# Side-chain changes in a minibinder against a Burkholderiales hemerythrin-like protein

The target is a hemerythrin-like domain-containing protein from Burkholderiales.

Target sequence: MPLQFWLSKISSGATYMDALHQDAVKVLLHLSTAVDREFHEGYNLLLRKVERVFRAEEQWMEEISFPELPHHREQHAQLLRTLYHGQSHINKGDTQFGRNIVEKLLPEWLILHGSTMDSALSRQLRITTLAI

Starting binder sequence: MSLSEKGPSSPLDELEAQLEALRRKNRIQNRALREIRRAGSREERERIAERAEREKREVDREYSRYISQ

Folding the sequences together gives this model.
């Protein structure tokens, strides 16, 4: 029965994380067509949603004893530092700096970061199920 | 990887370096998956996977050295 609990926790956590990721992606898509005033507010909203996603992700990874959690925390921290850096530029009127982050860097980062997380999770699932 | 000899000067430089590290690891992983698909034994698949993990760790070590400058 412990394996079934663990698999259920992974499944329900993955569903919740998908919903949070989709919500953040919706904000990201709206930013691509926003005028500068709307972009400033949307960037701040995106930053809050990214913080929420990362916090939930890390908490879930703690609950399942994900072995690469420290590495994922560092990747999250680096992205957040960059988003805060961009926020400072937008506050000073350099909105294009923030647009470059959101349009050129963030989409590729999300894809590649998600791929490394999926790969690591699949390895952990295989190890756990084979141990039975 | 085209890292600057002077380490990063901003959070943006750090993220761009992390992104390049992620690209390199993705290429290593994709090559390993192709090799595993062709492998004839479980032991050969395990060796390929283990080598790929070592190569990805070296990419991470290179990134860590860059950030520490």
């Amino acid at each position: 029965m412990p394996l079934q609990f663990w698999l259920s926790k992974i499944s329900s956590g993955a569903t919740y994380m998908d919903a949070l990721h989709q919500d953040a992606v919706k904000v990201l898509l709206h930013l691509s067509t926003a005028v500068d005033r709307e972009f400033h507010e949307g960037y701040n909203l995106l930053l809050r949603k990214v913080e929420r996603v990362f916090r939930a992700e890390e908490q879930w990874m703690e609950e399942i004893s994900f072995p690469e959690l420290p590495h994922h925390r560092e990747q999250h921290a680096q992205l957040l530092r960059t988003l805060y850096h961009g926020q400072s530029h937008i506050n000073k009127g350099d909105t294009q700096f923030g647009r470059n982050i959101v349009e050129k860097l963030l989409p590729e980062w999300l894809i590649l970061h998600g791929s490394t997380m999926d790969s690591a999770l699949s390895r952990q699932l295989r190890i756990t199920t084979l141990a039975i | 990887m085209s890292l600057s000899e002077k380490g990063p000067s901003s959070p943006l430089d750090e993220l761009e370096a992390q992104l390049e590290a992620l690209r390199r690891k993705n290429r290593i992983q994709n090559r390993a998956l192709r090799e595993i698909r062709r492998a004839g034994s479980r032991e050969e698949r395990e060796r390929i996977a283990e080598r790929a993990e070592r190569e990805k760790r070296e990419v991470d070590r290179e990134y860590s050295r860059y950030i520490s400058q």

All structures and effects here come from comparing computer predictions of the complex, not from measurements.

## The first helix and the target's Gln78 and Trp109

The first candidate puts glutamate in place of the binder's Pro11 and lysine in place of Glu53. Pro11 rests against the target's Arg81 and His85, its backbone hydrogen-bonded to Gln78 and Thr82, while Glu53 forms a salt bridge with the target's Arg123. The result is a much poorer predicted binder, with no reliable placement. Losing proline's rigid fit could be responsible, as could putting a positive charge beside Arg123.

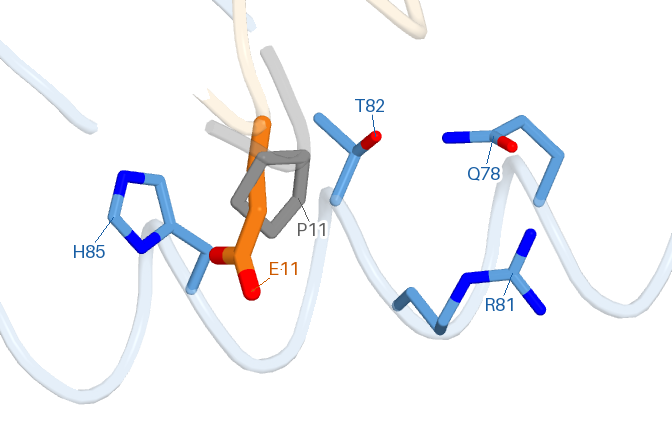
Glutamate in place of Pro11, overlaid on the earlier pose near Gln78, Arg81, Thr82 and His85, with the old side chain gray, the new one orange and target residues blue. Here and below, any dashes link polar atoms that lie close in one sampled model; the text goes by what most predictions agree on, which may be fewer bonds.

Next come isoleucine in place of Leu19, glutamate in place of Arg42 and glutamate in place of Ala49. Only Leu19 has steady contacts, with the target's Glu108 and Trp109. This candidate is predicted to bind better and becomes the current lead, carrying all three changes forward. Ile19 also reaches the target's Leu105, Glu49 pairs with Arg126, and the binder's Leu15 picks up Trp109. Glu42 makes no lasting contact. Fuller hydrophobic packing and the new charge pair are both plausible contributors.

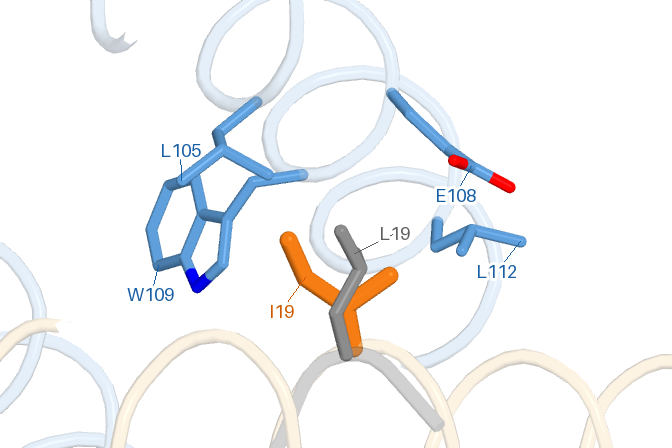
Isoleucine in place of Leu19, with the target's Leu105, Glu108, Trp109 and Leu112.

Now take tyrosine in place of Pro11, methionine in place of Ile19 and threonine in place of Lys25. Pro11 and Ile19 hold the contacts just described, and Lys25 hydrogen-bonds to the target's His71. The combination is predicted to weaken binding greatly. Of the target partners, Tyr11 keeps only His85, Met19 misses Leu105, and Thr25 has none. The binder's Glu14 also loses its polar bonds, suggesting that this end of the helix sits less snugly.

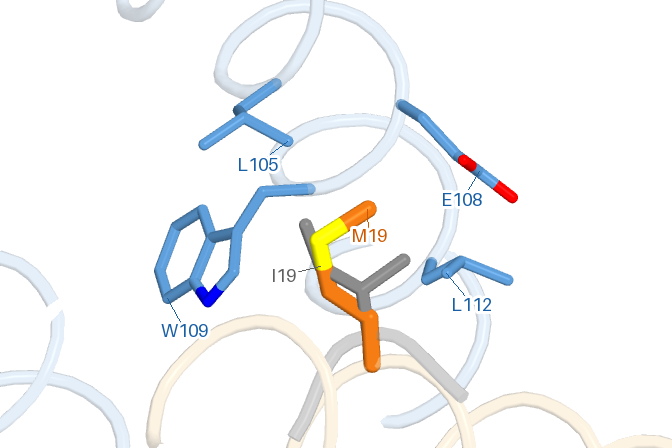
Methionine in place of Ile19, beside the target's Leu105, Glu108, Trp109 and Leu112.

Another candidate has asparagine in place of Gln18 and glutamine in place of Glu53. Gln18 lies along the target's Gln75 and Gln78 and hydrogen-bonds to Trp109, while Glu53 leans on Arg123. It is predicted to bind worse. Asn18 keeps the hydrogen bond but loses both glutamines, probably because it is one carbon shorter. Gln53 still touches Arg123, though without a complementary charge.

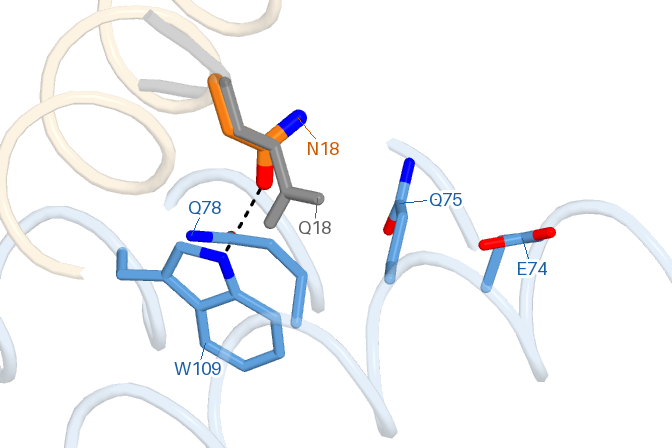
Asparagine in place of Gln18, with the target's Glu74, Gln75, Gln78 and Trp109.

## Around the target's Leu112 and Arg81

Here the changes are phenylalanine in place of Arg24, aspartate in place of Asn26 and alanine in place of Tyr63. Asn26 touches the target's Leu112 and hydrogen-bonds to Ser115, Tyr63 grazes Gln78, and Arg24 has no regular partner. Together they are predicted to diminish binding. Asp26 stays on Leu112 but loses the hydrogen bond, perhaps because it lacks asparagine's donor group. Phe24 and Ala63 make no steady contact, and the binder's Glu14 lets go of Gln78.

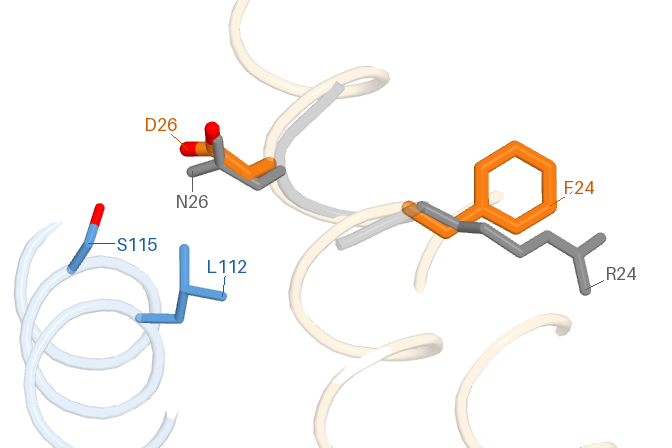
Aspartate in place of Asn26 and phenylalanine in place of Arg24, with the target's Leu112 and Ser115.

What about glutamine in place of Glu14 and histidine in place of Arg23? Both original residues form salt bridges, Glu14 with the target's Arg81 and Arg23 with Glu108, and Glu14 also hydrogen-bonds to Gln78. The pair is predicted to be very damaging. The binder shifts, leaving Gln14 only brushing its partners, while His23 touches the target's Leu112 and hydrogen-bonds to Glu108. Removing both charge pairs may leave the helix poorly positioned.

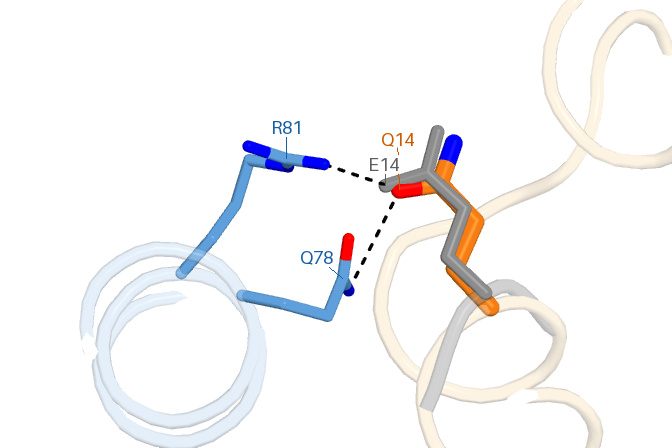
Glutamine in place of Glu14, near the target's Gln78 and Arg81.

The following candidate carries arginine in place of Glu14, phenylalanine in place of Leu22 and leucine in place of Asn26. Glu14 normally engages the target's Gln78 and Arg81, Leu22 and Asn26 both meet Leu112, and Asn26 bonds to Ser115. It is a poorer predicted binder. Phe22 spreads across the target's Gln75, Trp109, Leu112, His113 and Thr116, but Arg14 sits near the like-charged Arg81 and Leu26 makes only faint contact. Repulsion and lost hydrogen bonds may outweigh whatever the ring offers.

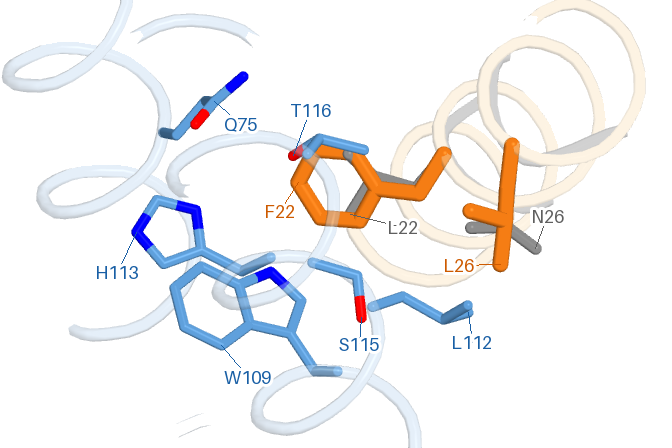
Phenylalanine in place of Leu22 and leucine in place of Asn26, with the target's Gln75, Trp109, Leu112, His113, Ser115 and Thr116.

## The target's Leu105 and the surrounding surface

Consider serine in place of Glu16, which lies against the target's Leu105, with proline in place of Glu53, which lies against Arg123. This is predicted to weaken binding. Ser16 hardly reaches Leu105, Pro53 has no steady contact, and the binder's Glu49 loses its salt bridge to Arg126. Proline cannot donate a backbone hydrogen bond, so it may distort the second helix.

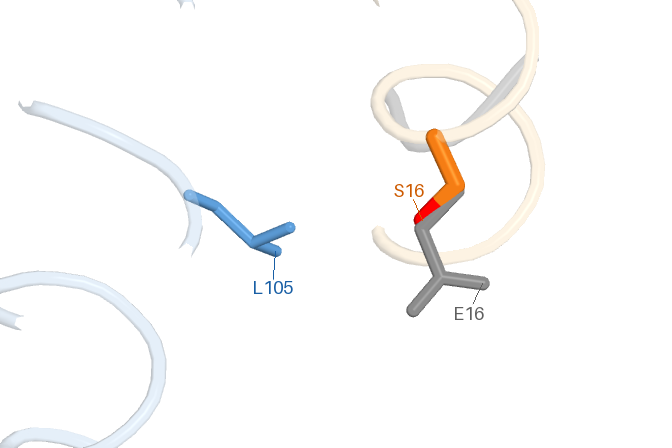
Serine in place of Glu16, beside the target's Leu105.

Then comes phenylalanine in place of Leu15, along with aspartate in place of Leu22 and valine in place of Asp60. Leu15 nestles among the target's Leu79, Thr82, Leu105 and Trp109, Leu22 meets Leu112, and Asp60 touches His71. The candidate is predicted to bind far worse. Phe15 keeps the same neighbors, but Asp22 only skims the surface and Val60 loses His71. A carboxylate beside hydrophobic side chains is a likely liability, although the larger ring could also interfere.

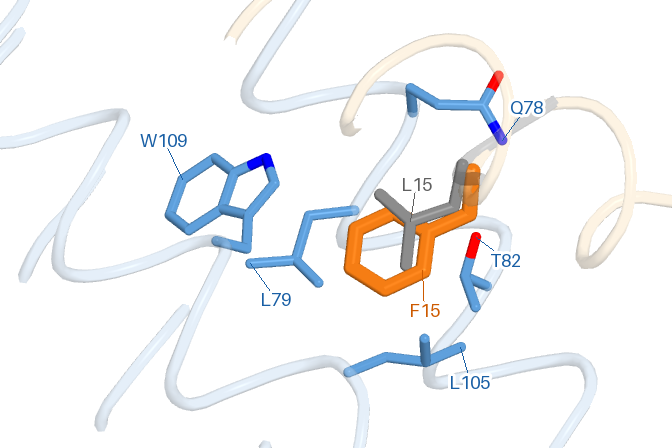
Phenylalanine in place of Leu15, among the target's Gln78, Leu79, Thr82, Leu105 and Trp109.

Glutamine in place of Glu14 appears again, now with tyrosine in place of Lys25. The original residues bond to the target's Gln78 and Arg81, and to His71, respectively. These changes are predicted to be tolerated, leaving things about level, and the current lead stays. Gln14 rests on Gln78 without either polar bond, while Tyr25 preserves the hydrogen bond to His71. Unless tyrosine is compensating, Glu14's charge looks dispensable, which casts suspicion on histidine in place of Arg23 in the earlier pairing.

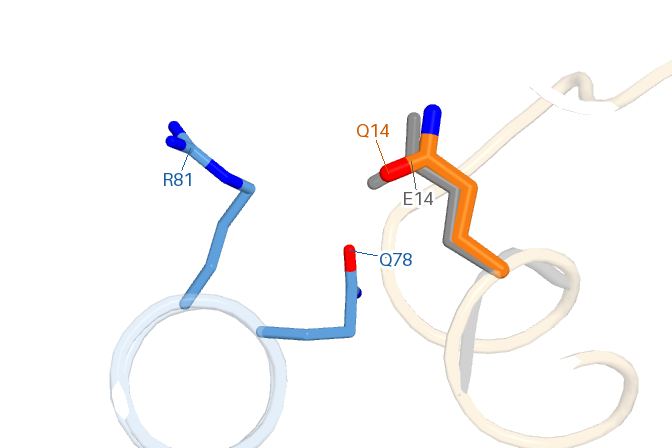
Glutamine in place of Glu14, shown with the target's Gln78 and Arg81.

A further candidate uses histidine in place of Gln18 and isoleucine in place of Asn26. Gln18 spans the target's Gln75, Gln78 and Trp109, and Asn26 meets Leu112 and Ser115. It is a much poorer predicted binder, and the model cannot settle on a binding position. There are no trustworthy contacts to interpret, but a stiff ring and a branched hydrocarbon may be poor substitutes for these amides.

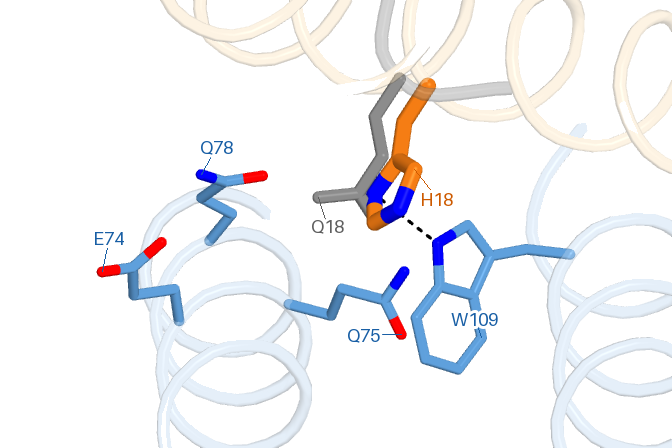
Histidine in place of Gln18, with the target's Glu74, Gln75, Gln78 and Trp109.

Next, lysine goes in place of Leu15 and glutamine in place of Glu49. Leu15 occupies the patch between the target's Leu79 and Leu105, and Glu49 pairs with Arg126. The changes are predicted to diminish binding sharply, and no dependable arrangement emerges. Burying a charge in a hydrophobic patch is probably costly, and neutral glutamine cannot maintain the salt bridge.

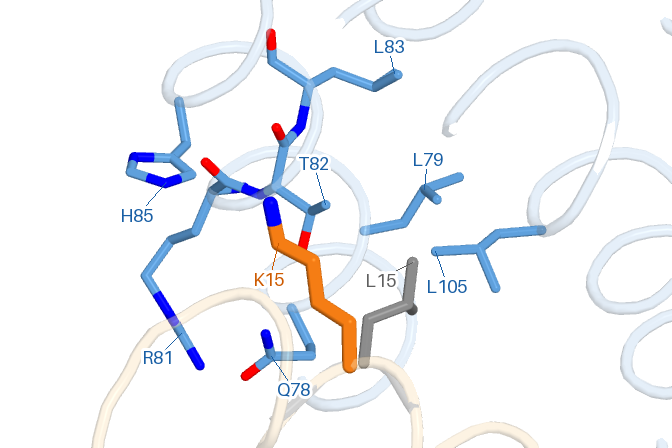
Lysine in place of Leu15, overlaid on the earlier pose among the target's Gln78, Leu79, Arg81, Thr82, Leu83, His85 and Leu105.

Valine in place of Leu15 is then combined with serine in place of Lys25, shortening the side chains that reach the target's Leu79 patch and His71. This candidate is predicted to bind much worse. The binder moves, Val15 retains only the target's Leu105, and Ser25 just brushes His71 and Gln75. The binder's Pro11 also loses much of its hold. Given the phenylalanine and lysine results, the site seems to favor leucine's shape as well as its hydrophobicity, though position 15 never changes alone.

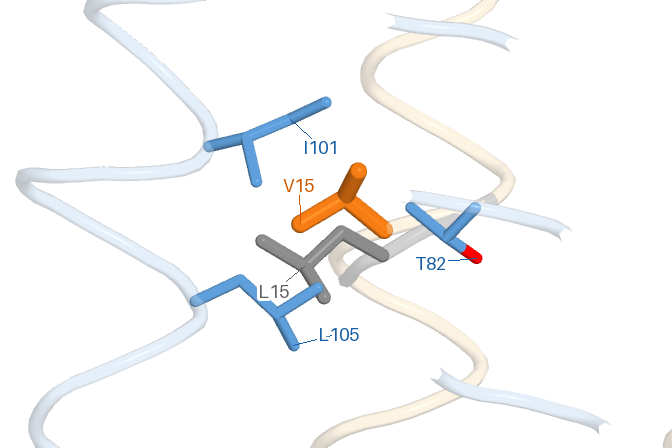
Valine in place of Leu15 near the target's Thr82, Ile101 and Leu105, with the old binder overlaid on the new pose.

## The target's Leu112 and Arg126

This candidate has alanine in place of Leu22, serine in place of Asn26 and arginine in place of Glu49. Leu22 and Asn26 share the target's Leu112, Asn26 bonds to Ser115, and Glu49 bridges to Arg126. The set is predicted to be highly damaging. Ala22 still touches Leu112, but Ser26 and Arg49 have no stable partners, and the binder's Glu14 and Lys25 lose their hydrogen bonds. The smaller side chains probably cover too little surface, and Arg126 may repel the new arginine.

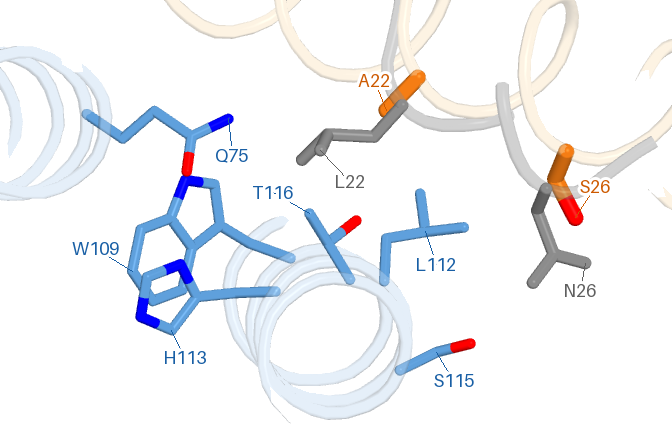
Alanine in place of Leu22 and serine in place of Asn26, with the target's Gln75, Trp109, Leu112, His113, Ser115 and Thr116.

Now try phenylalanine in place of Glu16 and valine in place of Leu22, residues that rest on the target's Leu105 and Leu112, respectively. The pair is predicted to weaken binding severely, with no convincing docked structure, so contacts cannot explain the result. The ring may crowd the interface, or valine, which is shorter and less suited to helices, may fit poorly.

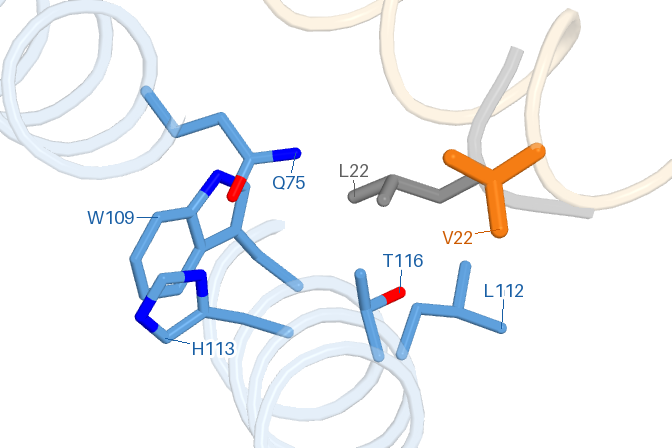
Valine in place of Leu22, among the target's Gln75, Trp109, Leu112, His113 and Thr116.

## The target's Phe97, Ser119 and Arg123

Another pairing is valine in place of Leu12 and glutamate in place of Leu33. Leu12 contacts the target's Phe97 and Leu105, while Leu33 has no consistent partner. This is a better predicted binder, and both changes enter the current lead. Val12 keeps Phe97 and trades Leu105 for Ile101, and Glu33 lightly touches the target's Ser119. The gain comes even though the binder's Pro11 and Glu14 lose their interactions with Arg81. Valine may fit this hydrophobic corner better, but the contacts give no clear explanation.

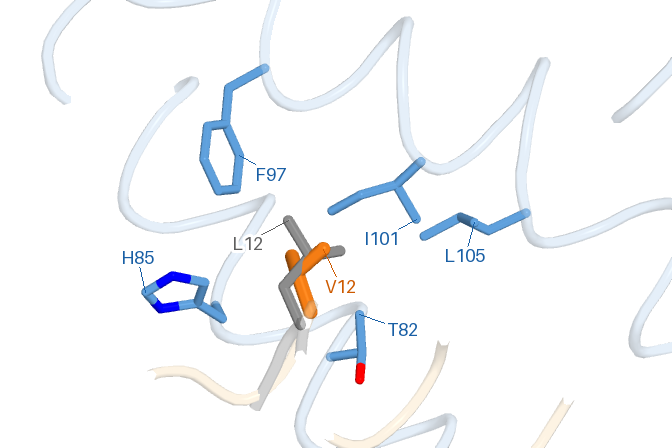
Valine in place of Leu12, with the target's Thr82, His85, Phe97, Ile101 and Leu105.

On that background come asparagine in place of Gln29, which rests on the target's Ser119, and leucine in place of Lys56, which has no steady contact. They are predicted to boost binding, and both are kept. Asn29 stays on Ser119 and adds a hydrogen bond to Arg123, which Leu56 grazes. The binder's Glu14 regains its salt bridge, Leu22 reaches Thr116 and Glu42 reaches Leu130, although Lys25 loses its bond to His71. The shorter amide and the removal of a positive charge near Arg123 could each help.

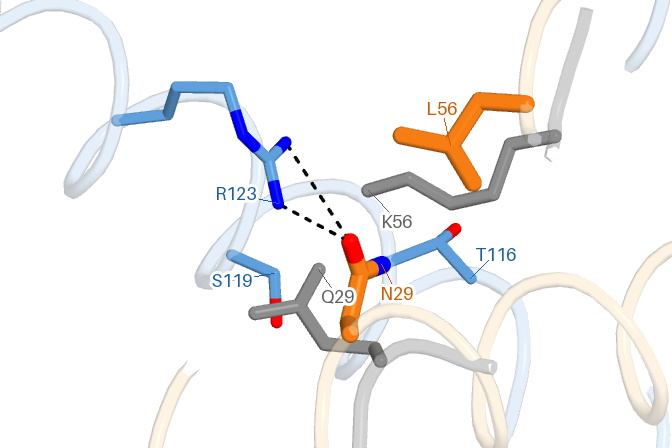
Asparagine in place of Gln29 and leucine in place of Lys56, with the target's Thr116, Ser119 and Arg123.

## What the predictions favor

That candidate is the best overall, a far better predicted binder than the start, with a confidently modelled interface.

Final binder sequence: MSLSEKGPSSPVDELEAQIEALRRKNRINNRAEREIRRAGSEEERERIEERAERELREVDREYSRYISQ

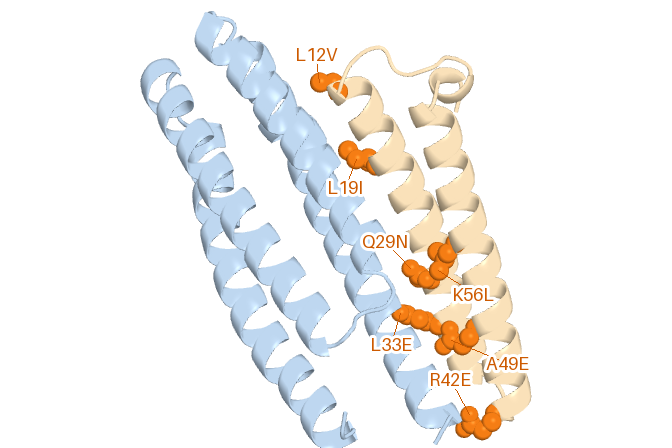
The final complex, with the target pale blue, the binder pale orange and side chains that differ from the start as orange spheres.

Because the changes come in groups, individual preferences are inferences. The predictions favor an aliphatic stripe along the binder's first helix: Val12 against the target's Phe97 and Ile101, Leu15 and Ile19 around Leu105 and Trp109, and Leu22 against Leu112 and Thr116. Pro11 seats one end of the stripe near the target's Thr82 and His85.

Along the edges, the models prefer polar side chains of suitable length: Gln18 for the target's Gln75, Gln78 and Trp109, Asn26 beside Leu112, Asn29 for Ser119 and Arg123, and Arg23 opposite Glu108. On the second helix, acidic Glu49 complements the target's Arg123 and Arg126. The binder's Glu14 salt bridge and Lys25 hydrogen bond appear more negotiable.

The predictions argue against charging or shrinking the binder's Leu15 and Leu22, replacing Pro11, putting proline within the second helix, and facing the target's arginines with positive charges. Extra bulk is no shortcut either, since neither candidate with phenylalanine at position 15 or 22 is predicted to bind better.